# A nanobody on the acidic helices of an HPt domain

The starting design is a nanobody (VHH) set against a glutamate-rich helical face of an HPt domain-containing protein from a Turicibacter species. All structures and binding effects described here are computed rather than measured.

Target sequence: MMENFSLKLHINSIVVEQLPQLIESNMDEAIRTVHTIKGLAGQLGADELYEYSRELETALKEDEAHEDILSIFMEEFMEVMDELARIEGWKIG

Starting nanobody: QVQLQESGGGLVQAGGSLRLSCAASGQTSSINEVGWFRQAPGKEREFVALIRWSNGRTYYADSVQGRFTISRDNAETTVYLQMNSLKPEDTAVYYCAAITSGISIRPEEYDYWGQGTQVTVSS

Co-folded model of the target and the binder:
């Protein structure tokens, strides 16, 4: 039975859009958000999002420079969301 | 079992352009991504750009976005880095590298490396 992972990913999209601000204001919550997206990506088989989520999570936990990996993570997240929208017919048309 | 050979480095004035090439040979079907990295004296290697082998998607470091373009010649497994609007801060040894297990922007995850080519941007 497939879980509603696409809905869970969509619920997280608002928080993902705010990740740069969240990293500055609440690093623990930023790390939890990225960890959640990694788990959902793994369950959806979104391998690229999974790997970039893992790299972003590591960078945040290690207090490393994260600007490049954050940008790439957000691009890949939006690609996965666009693909899910096409598959699930979220666009009205 | 993947070999990489860079070429195209040199000296150029600020505002100029260079095109780097990375010729890949050997078991190139095993490549997941090819990336360009650079290392300035006294600094660690840093990500510049990558191209995903399966679908041609490209990603760039924020510092080069809009100035550099990575591309691939489908027929010959050659990867290019077109560098425009060069700045003295771009001075570094540029390396191409390939990852065959997974994907990453971290240099320590890349399995195969070229020898590097020097790019020097004078003001």
């Amino acid at each position: 039975m497939m879980e509603n992972f696409s809905l869970k990913l969509h619920i997280n999209s608002i928080v993902v859009e705010q990740l740069p601000q969240l990293i500055e204001s609440n690093m623990d919550e930023a790390i939890r958000t990225v960890h959640t997206i990694k788990g959902l990506a793994g369950q959806l088989g979104a391998d690229e999002l999974y790997e970039y989520s893992r790299e972003l999570e590591t960078a945040l936990k290690e207090d490393e420079a994260h600007e490049d990996i954050l940008s790439i993570f957000m691009e890949e997240f939006m690609e996965v969301m666009d693909e899910l929208a096409r598959i699930e017919g979220w666009k009205i048309g | 079992q993947v070999q990489l050979q860079e070429s195209g480095g040199g000296l150029v004035q600020a505002g100029g352009s260079l095109r780097l090439s990375c010729a890949a040979s050997g078991q190139t079907s095993s490549i997941n991504e090819v990336g360009w990295f650079r290392q300035a004296p006294g600094k660690e290697r840093e990500f510049v750009a990558l191209i995903r082998w399966s679908n041609g998607r490209t990603y760039y470091a924020d510092s080069v976005q809009g100035r550099f373009t990575i591309s691939r010649d489908n027929a010959e497994t050659t990867v290019y880095l077109q560098m425009n609007s060069l700045k003295p801060e771009d001075t570094a040894v540029y390396y191409c590298a390939a990852i065959t297990s997974g994907i990453s922007i971290r240099p320590e995850e890349y399995d195969y490396w070229g020898q590097g080519t020097q790019v020097t941007v004078s003001s």

Residues are numbered sequentially along each chain, not by an antibody scheme. From CDR2, Arg52, Arg57 and Tyr59 converge on target Glu76. In CDR3, Ile103 rests against target Glu48, Glu51 and Tyr52, while Ser104, Ile105 and Arg106 gather around target Glu55. Glu33 of CDR1 hydrogen-bonds to target Tyr52, and framework residues Phe47 and Asp62 lie beside target Asp68.

Each step changes the parent, meaning the best nanobody so far, and only a variant that improves on it is carried forward.

## 1. Ile105 to Thr

Changing Ile105 to Thr in CDR3 is predicted to be damaging. Threonine keeps the backbone hydrogen bond to target Glu55 and adds one through its side chain, but gives up packing against target Asp68, Ile69 and Ile72. The polar gain apparently does not repay that loss.

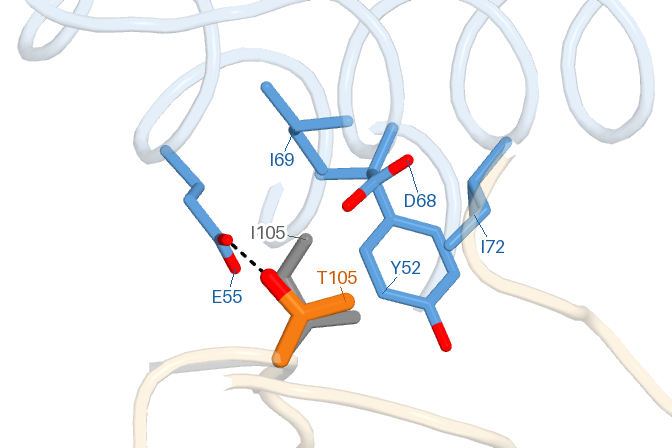
Ile105 to Thr, with the old side chain gray, the new one orange, and target residues including Glu55, Ile69 and Ile72 blue. Here and below, any dashes link polar atoms that lie close in one sampled model; the text follows the consensus of the predictions, so the two can differ.

## 2. Ile105 to Leu

With Ile105 changed to Leu, predicted affinity decreases. Leucine cannot be placed reliably, so contacts do not explain the result. Since it is an isomer of isoleucine, shape may matter as well as hydrophobicity beside target Ile69 and Ile72.

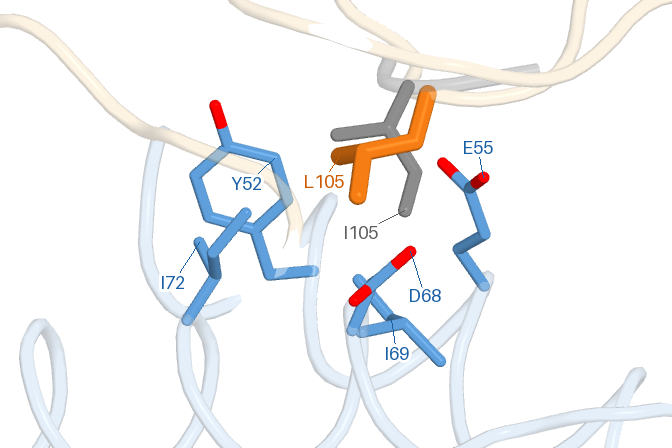
Ile105 to Leu, near target Asp68, Ile69 and Ile72.

## 3. Leu50 to Met

Leu50 to Met, in CDR2, is expected to reduce affinity. Leucine only grazes target Tyr52. Methionine settles against that ring while binder Tyr59 loses contact with it, suggesting that the longer chain displaces a neighbour.

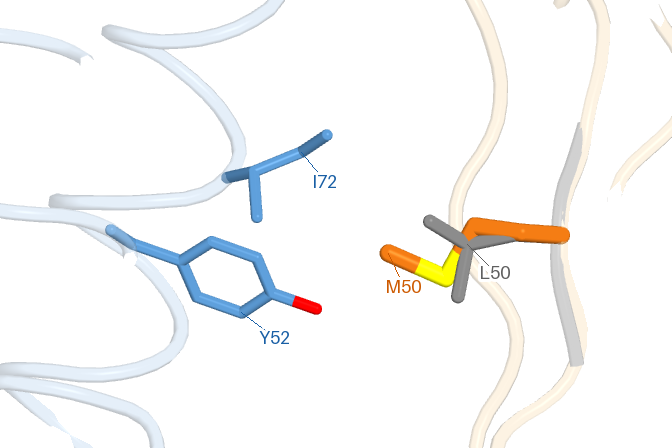
Leu50 to Met, with target Tyr52 and Ile72.

## 4. Ser101 to Glu

The CDR3 change Ser101 to Glu is predicted to be tolerated, with no gain over the parent. Neither residue makes lasting contact with the target, which probably explains why the extra negative charge goes unpenalized.

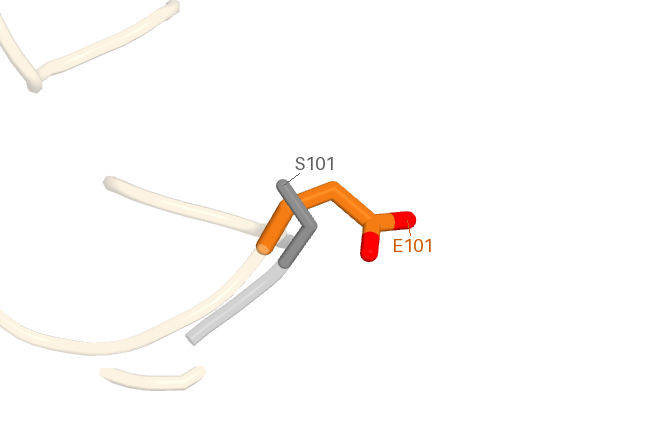
Ser101 to Glu, with no target residue close enough to draw.

## 5. Arg106 to Met

When Arg106 in CDR3 becomes Met, predicted affinity decreases. Arginine lies along target Glu55 and forms a salt bridge with target Glu64. Uncharged methionine cannot make that bridge and merely brushes Glu55, a likely source of the loss.

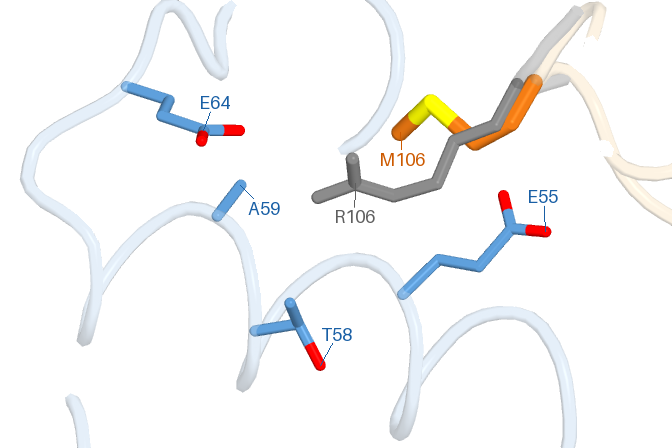
Arg106 to Met, near target Glu55 and Glu64.

## 6. Arg52 to Asn, Tyr59 to Lys, Ile105 to Tyr

Together, Arg52 to Asn, Tyr59 to Lys and Ile105 to Tyr leave predicted affinity about level, and the parent stays. Binder position 52 loses its bonds to target Tyr52 and Glu76 and hydrogen-bonds to target Glu48, while Lys59 forms its own salt bridge to Glu76. Tyr105 still covers target Ile69 and Ile72. Gains and losses may cancel, but they cannot be separated.

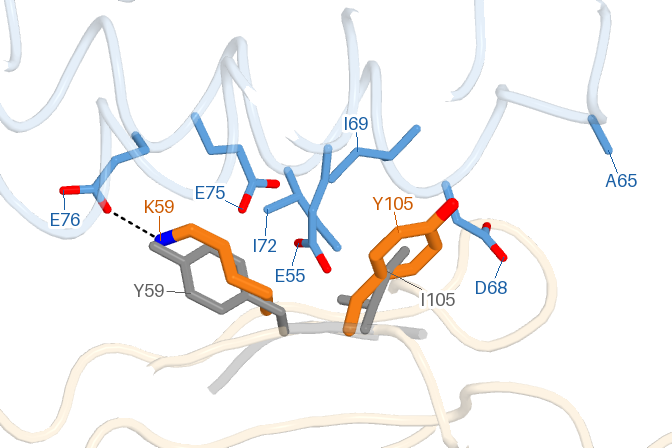
Ile105 to Tyr and Tyr59 to Lys, with target Glu55, Ile69, Ile72 and Glu76.

## 7. Ser104 to Lys

Ser104 to Lys, in CDR3, is predicted to be severely damaging. Serine hydrogen-bonds to target Glu55, whereas the variant yields no dependable model. A positive charge should complement the nearby acids, so the difficulty may be size.

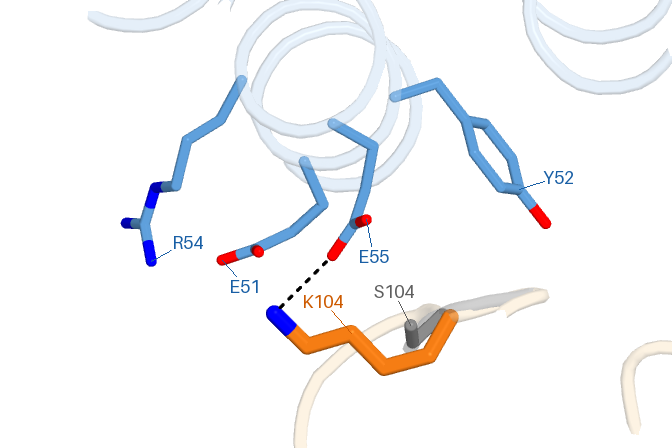
Ser104 to Lys, near target Glu51, Arg54 and Glu55.

## 8. Ser104 to Trp

Changing Ser104 to Trp is expected to reduce affinity sharply. The new contacts are uncertain, but a bulky indole plausibly cannot fit where the small hydroxyl meets target Glu55.

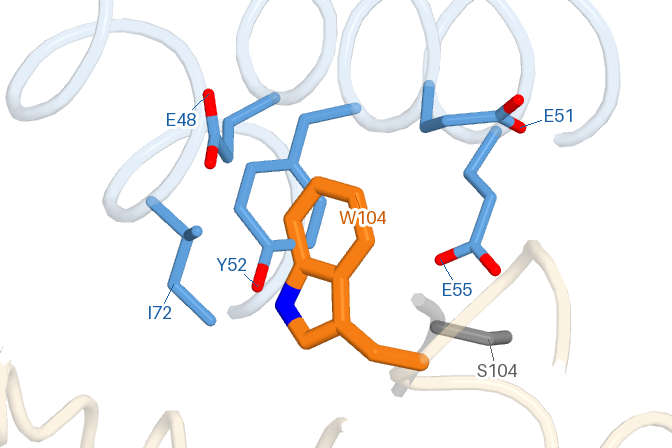
Ser104 to Trp, overlaid on the parent's pose, with target Glu51, Tyr52 and Glu55.

## 9. Tyr59 to Arg

Tyr59 to Arg, in CDR2, is predicted to be advantageous, and the variant becomes the parent. Tyrosine lies against target Tyr52, Ile72 and Glu75 and hydrogen-bonds to Glu76. Arginine retains the Ile72 contact and forms salt bridges with target Glu75, Glu76 and Glu79, its broad guanidinium group suiting the clustered carboxylates.

This seems to outweigh losses elsewhere: binder Glu33 and Arg52 no longer hydrogen-bond to target Tyr52, and binder Phe47 leaves target Asp68.

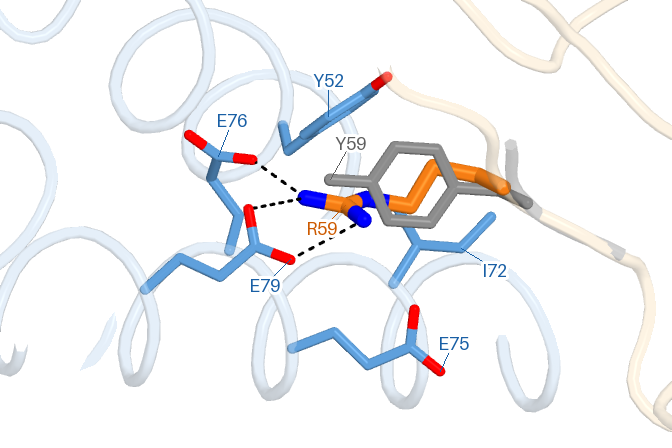
Tyr59 to Arg, with target Ile72, Glu75, Glu76 and Glu79.

## 10. Ser104 to Lys

Ser104 to Lys is now made in the Arg59 parent, and predicted affinity decreases steeply. Lysine reaches target Glu51 for a salt bridge, but forfeits the hydrogen bond to target Glu55 and approaches the positive target Arg54. Neighbouring contacts shift too, with binder Ile105 leaving target Asp68 and binder Glu108 nearing target Glu64. The new bridge appears too small a return for this disturbance.

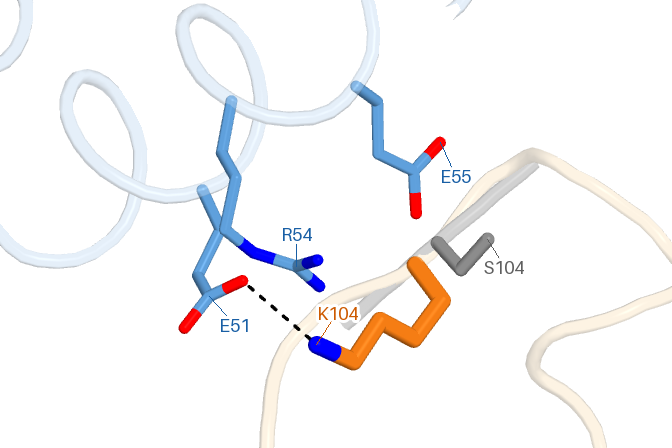
Ser104 to Lys, among target Glu51, Arg54 and Glu55.

## 11. Arg59 to His, Ser104 to Lys, Ile105 to Asn

Combining Arg59 to His, Ser104 to Lys and Ile105 to Asn is expected to reduce affinity greatly. No trustworthy structure emerges. Lys104 alone could account for the result, although histidine also lacks arginine's reliable charge, and asparagine offers little to target Ile69 and Ile72.

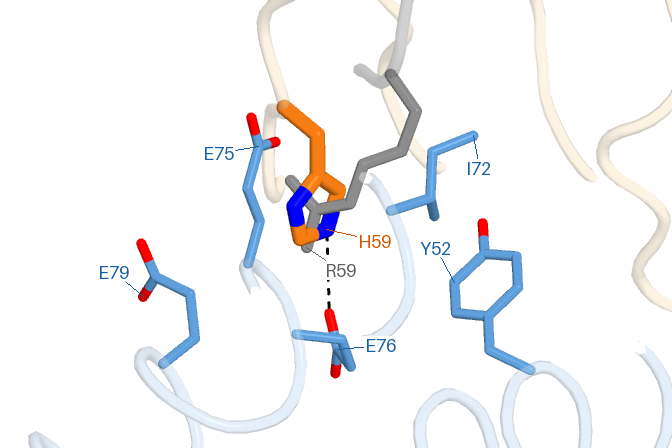
Arg59 to His, near target Glu75, Glu76 and Glu79.

## 12. Ser104 to Asp

Ser104 to Asp is predicted to be highly damaging. A carboxylate replaces the hydrogen-bond donor beside target Glu55, and binder Arg106 loses its packing against target Glu55 and its salt bridge to target Glu64. Repulsion between the acids probably unsettles this stretch of CDR3.

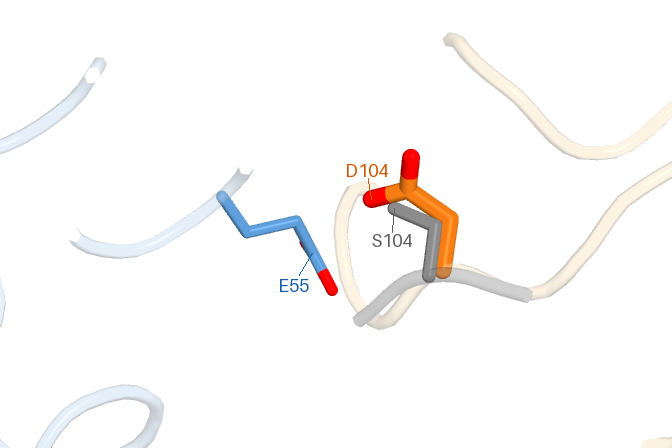
Ser104 to Asp, beside target Glu55.

## 13. Arg59 to Tyr, Ile103 to Ser, Arg106 to Ile

With Arg59 to Tyr, Ile103 to Ser and Arg106 to Ile, predicted affinity decreases markedly. The changes remove salt-bridging arginines from CDR2 and CDR3 and shrink the side chain against target Tyr52. The variant's placement is uncertain, and no single change can be blamed.

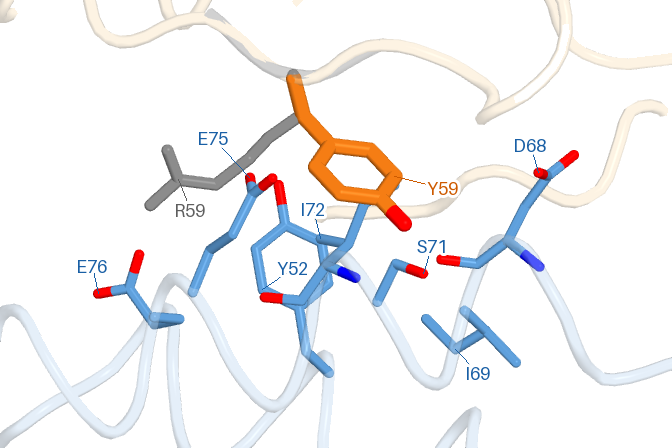
Arg59 to Tyr, overlaid on the parent's pose, with target Tyr52, Ile72, Glu75 and Glu76.

## 14. Leu50 to Val

Leu50 to Val is predicted to be tolerated but is not carried forward. The faint contact with target Tyr52 disappears, and binder Phe47 regains target Asp68. Taken with step 3, this suggests that position 50 accepts shortening more readily than lengthening.

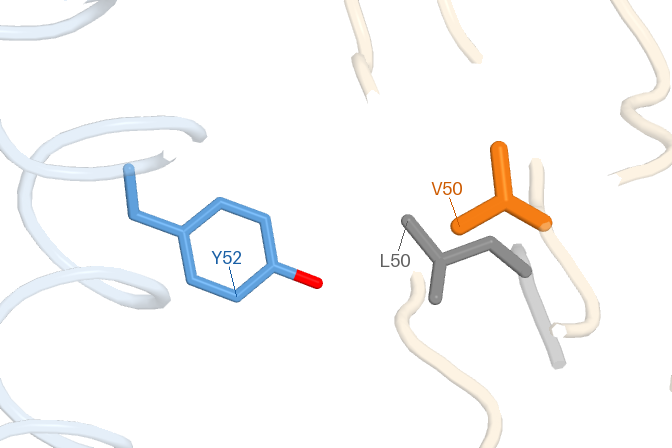
Leu50 to Val, with target Tyr52.

## 15. Asn55 to Phe, Arg59 to Ile, Ser104 to Asp

The set Asn55 to Phe, Arg59 to Ile and Ser104 to Asp is expected to reduce affinity heavily. The complex cannot be modelled with confidence. Asp104 is already costly alone, and isoleucine cannot replace the salt bridges of Arg59. The effect of Phe55, where asparagine skims target Glu48, is unknown.

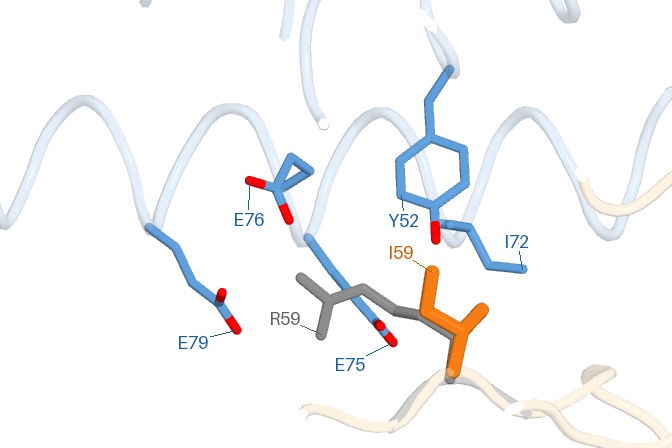
Arg59 to Ile, overlaid on the parent's pose, with target Ile72, Glu75, Glu76 and Glu79.

## 16. Arg57 to Glu

Changing Arg57 to Glu in CDR2 is predicted to be damaging. Salt bridges with target Glu76 and Glu79 give way to a negative charge near those residues and target Glu48, presumably turning attraction into repulsion.

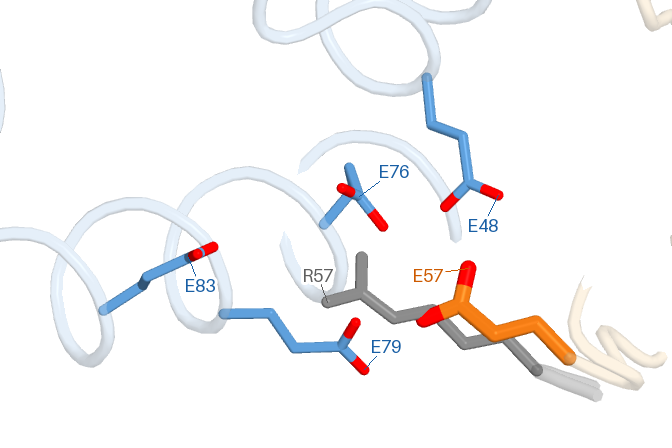
Arg57 to Glu, near target Glu48, Glu76 and Glu79.

## 17. Arg52 to Asn, Ile103 to Val, Glu109 to Lys

Together, Arg52 to Asn, Ile103 to Val and Glu109 to Lys are expected to enhance affinity, and this variant becomes the parent. Asn52 hydrogen-bonds to target Glu48 in place of the salt bridge that Arg52 makes in the outgoing parent. Val103 preserves the packing against target Glu48, Glu51 and Tyr52. In CDR3, Glu109 has no stable target contact, while Lys109 lightly touches target Glu55.

Removing an acid near this negative surface may help, but the contacts do not clearly explain the gain, and the credit belongs to the set.

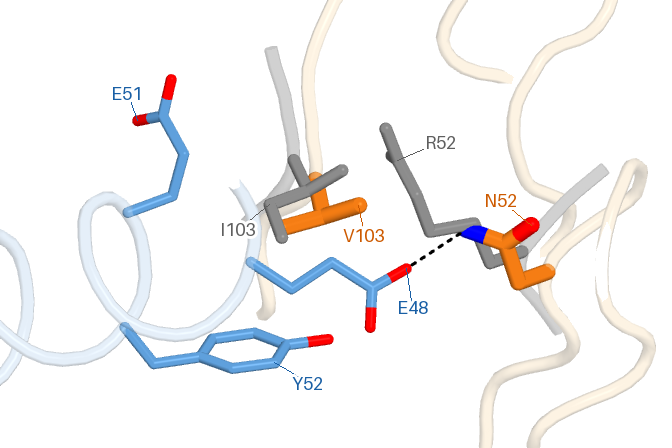
Ile103 to Val and Arg52 to Asn, with target Glu48, Glu51 and Tyr52.

## 18. Thr28 to Ile, Asn55 to Asp, Arg59 to Tyr

After Thr28 to Ile, Asn55 to Asp and Arg59 to Tyr, predicted affinity decreases drastically. The variant has no reliable model. In the parent, Thr28 of CDR1 makes no lasting contact with the target, Asn55 hydrogen-bonds to target Glu48, and Arg59 pairs with the glutamate cluster. Adding an acid and removing a base there plausibly spoils the charge match.

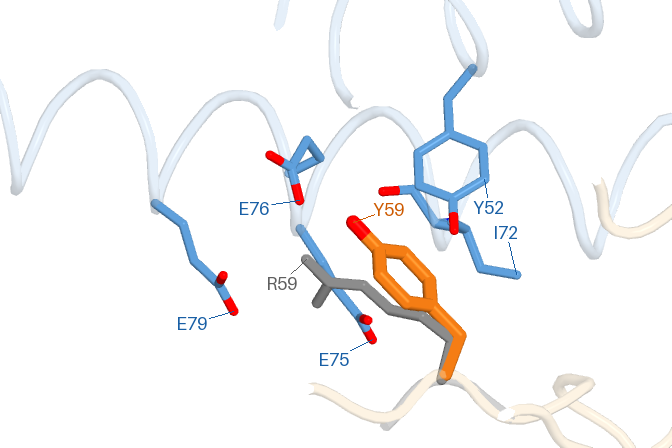
Arg59 to Tyr, overlaid on the parent's pose, with target Glu75, Glu76 and Glu79.

## The resulting design

The best design comes from step 17 and carries Arg52 to Asn, Tyr59 to Arg, Ile103 to Val and Glu109 to Lys. It is predicted to be far better than the start, with an interface modelled at moderate confidence.

Final nanobody: QVQLQESGGGLVQAGGSLRLSCAASGQTSSINEVGWFRQAPGKEREFVALINWSNGRTRYADSVQGRFTISRDNAETTVYLQMNSLKPEDTAVYYCAAITSGVSIRPEKYDYWGQGTQVTVSS

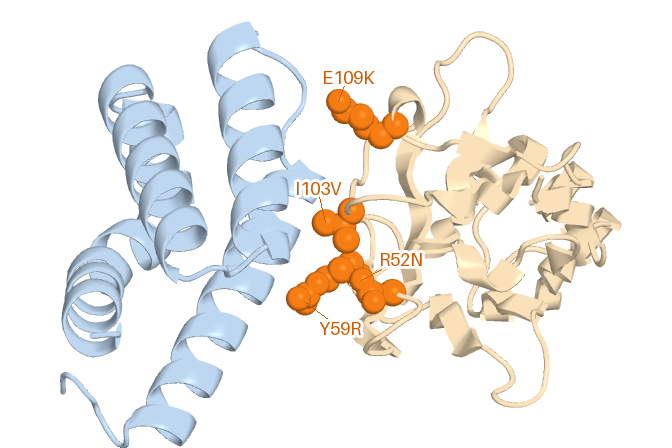
The final complex, with the target pale blue, the binder pale orange and the side chains that differ from the start as orange spheres.

## What the target asks of a binder

The predictions favor arginines at binder positions 57 and 59, facing the target's acidic cluster of Glu75, Glu76 and Glu79. Neutral hydrogen-bond donors at 52 and 55 are compatible with target Glu48, though neither position is tested alone.

In CDR3, they favor a branched hydrophobic residue at 103 against target Tyr52, a small serine at 104 bonded to target Glu55, isoleucine at 105 against target Ile69, and arginine at 106 reaching target Glu64. Tyrosine at 105 is tolerated in one combination.

They disfavor an acid at 57 or 104, a large residue at 104 even when its charge looks suitable, methionine at 50 or 106, and even conservative swaps to leucine or threonine at 105. In these models, positive charge helps where it fits among the target's glutamates and leaves the CDR3 contacts around target Glu55 intact.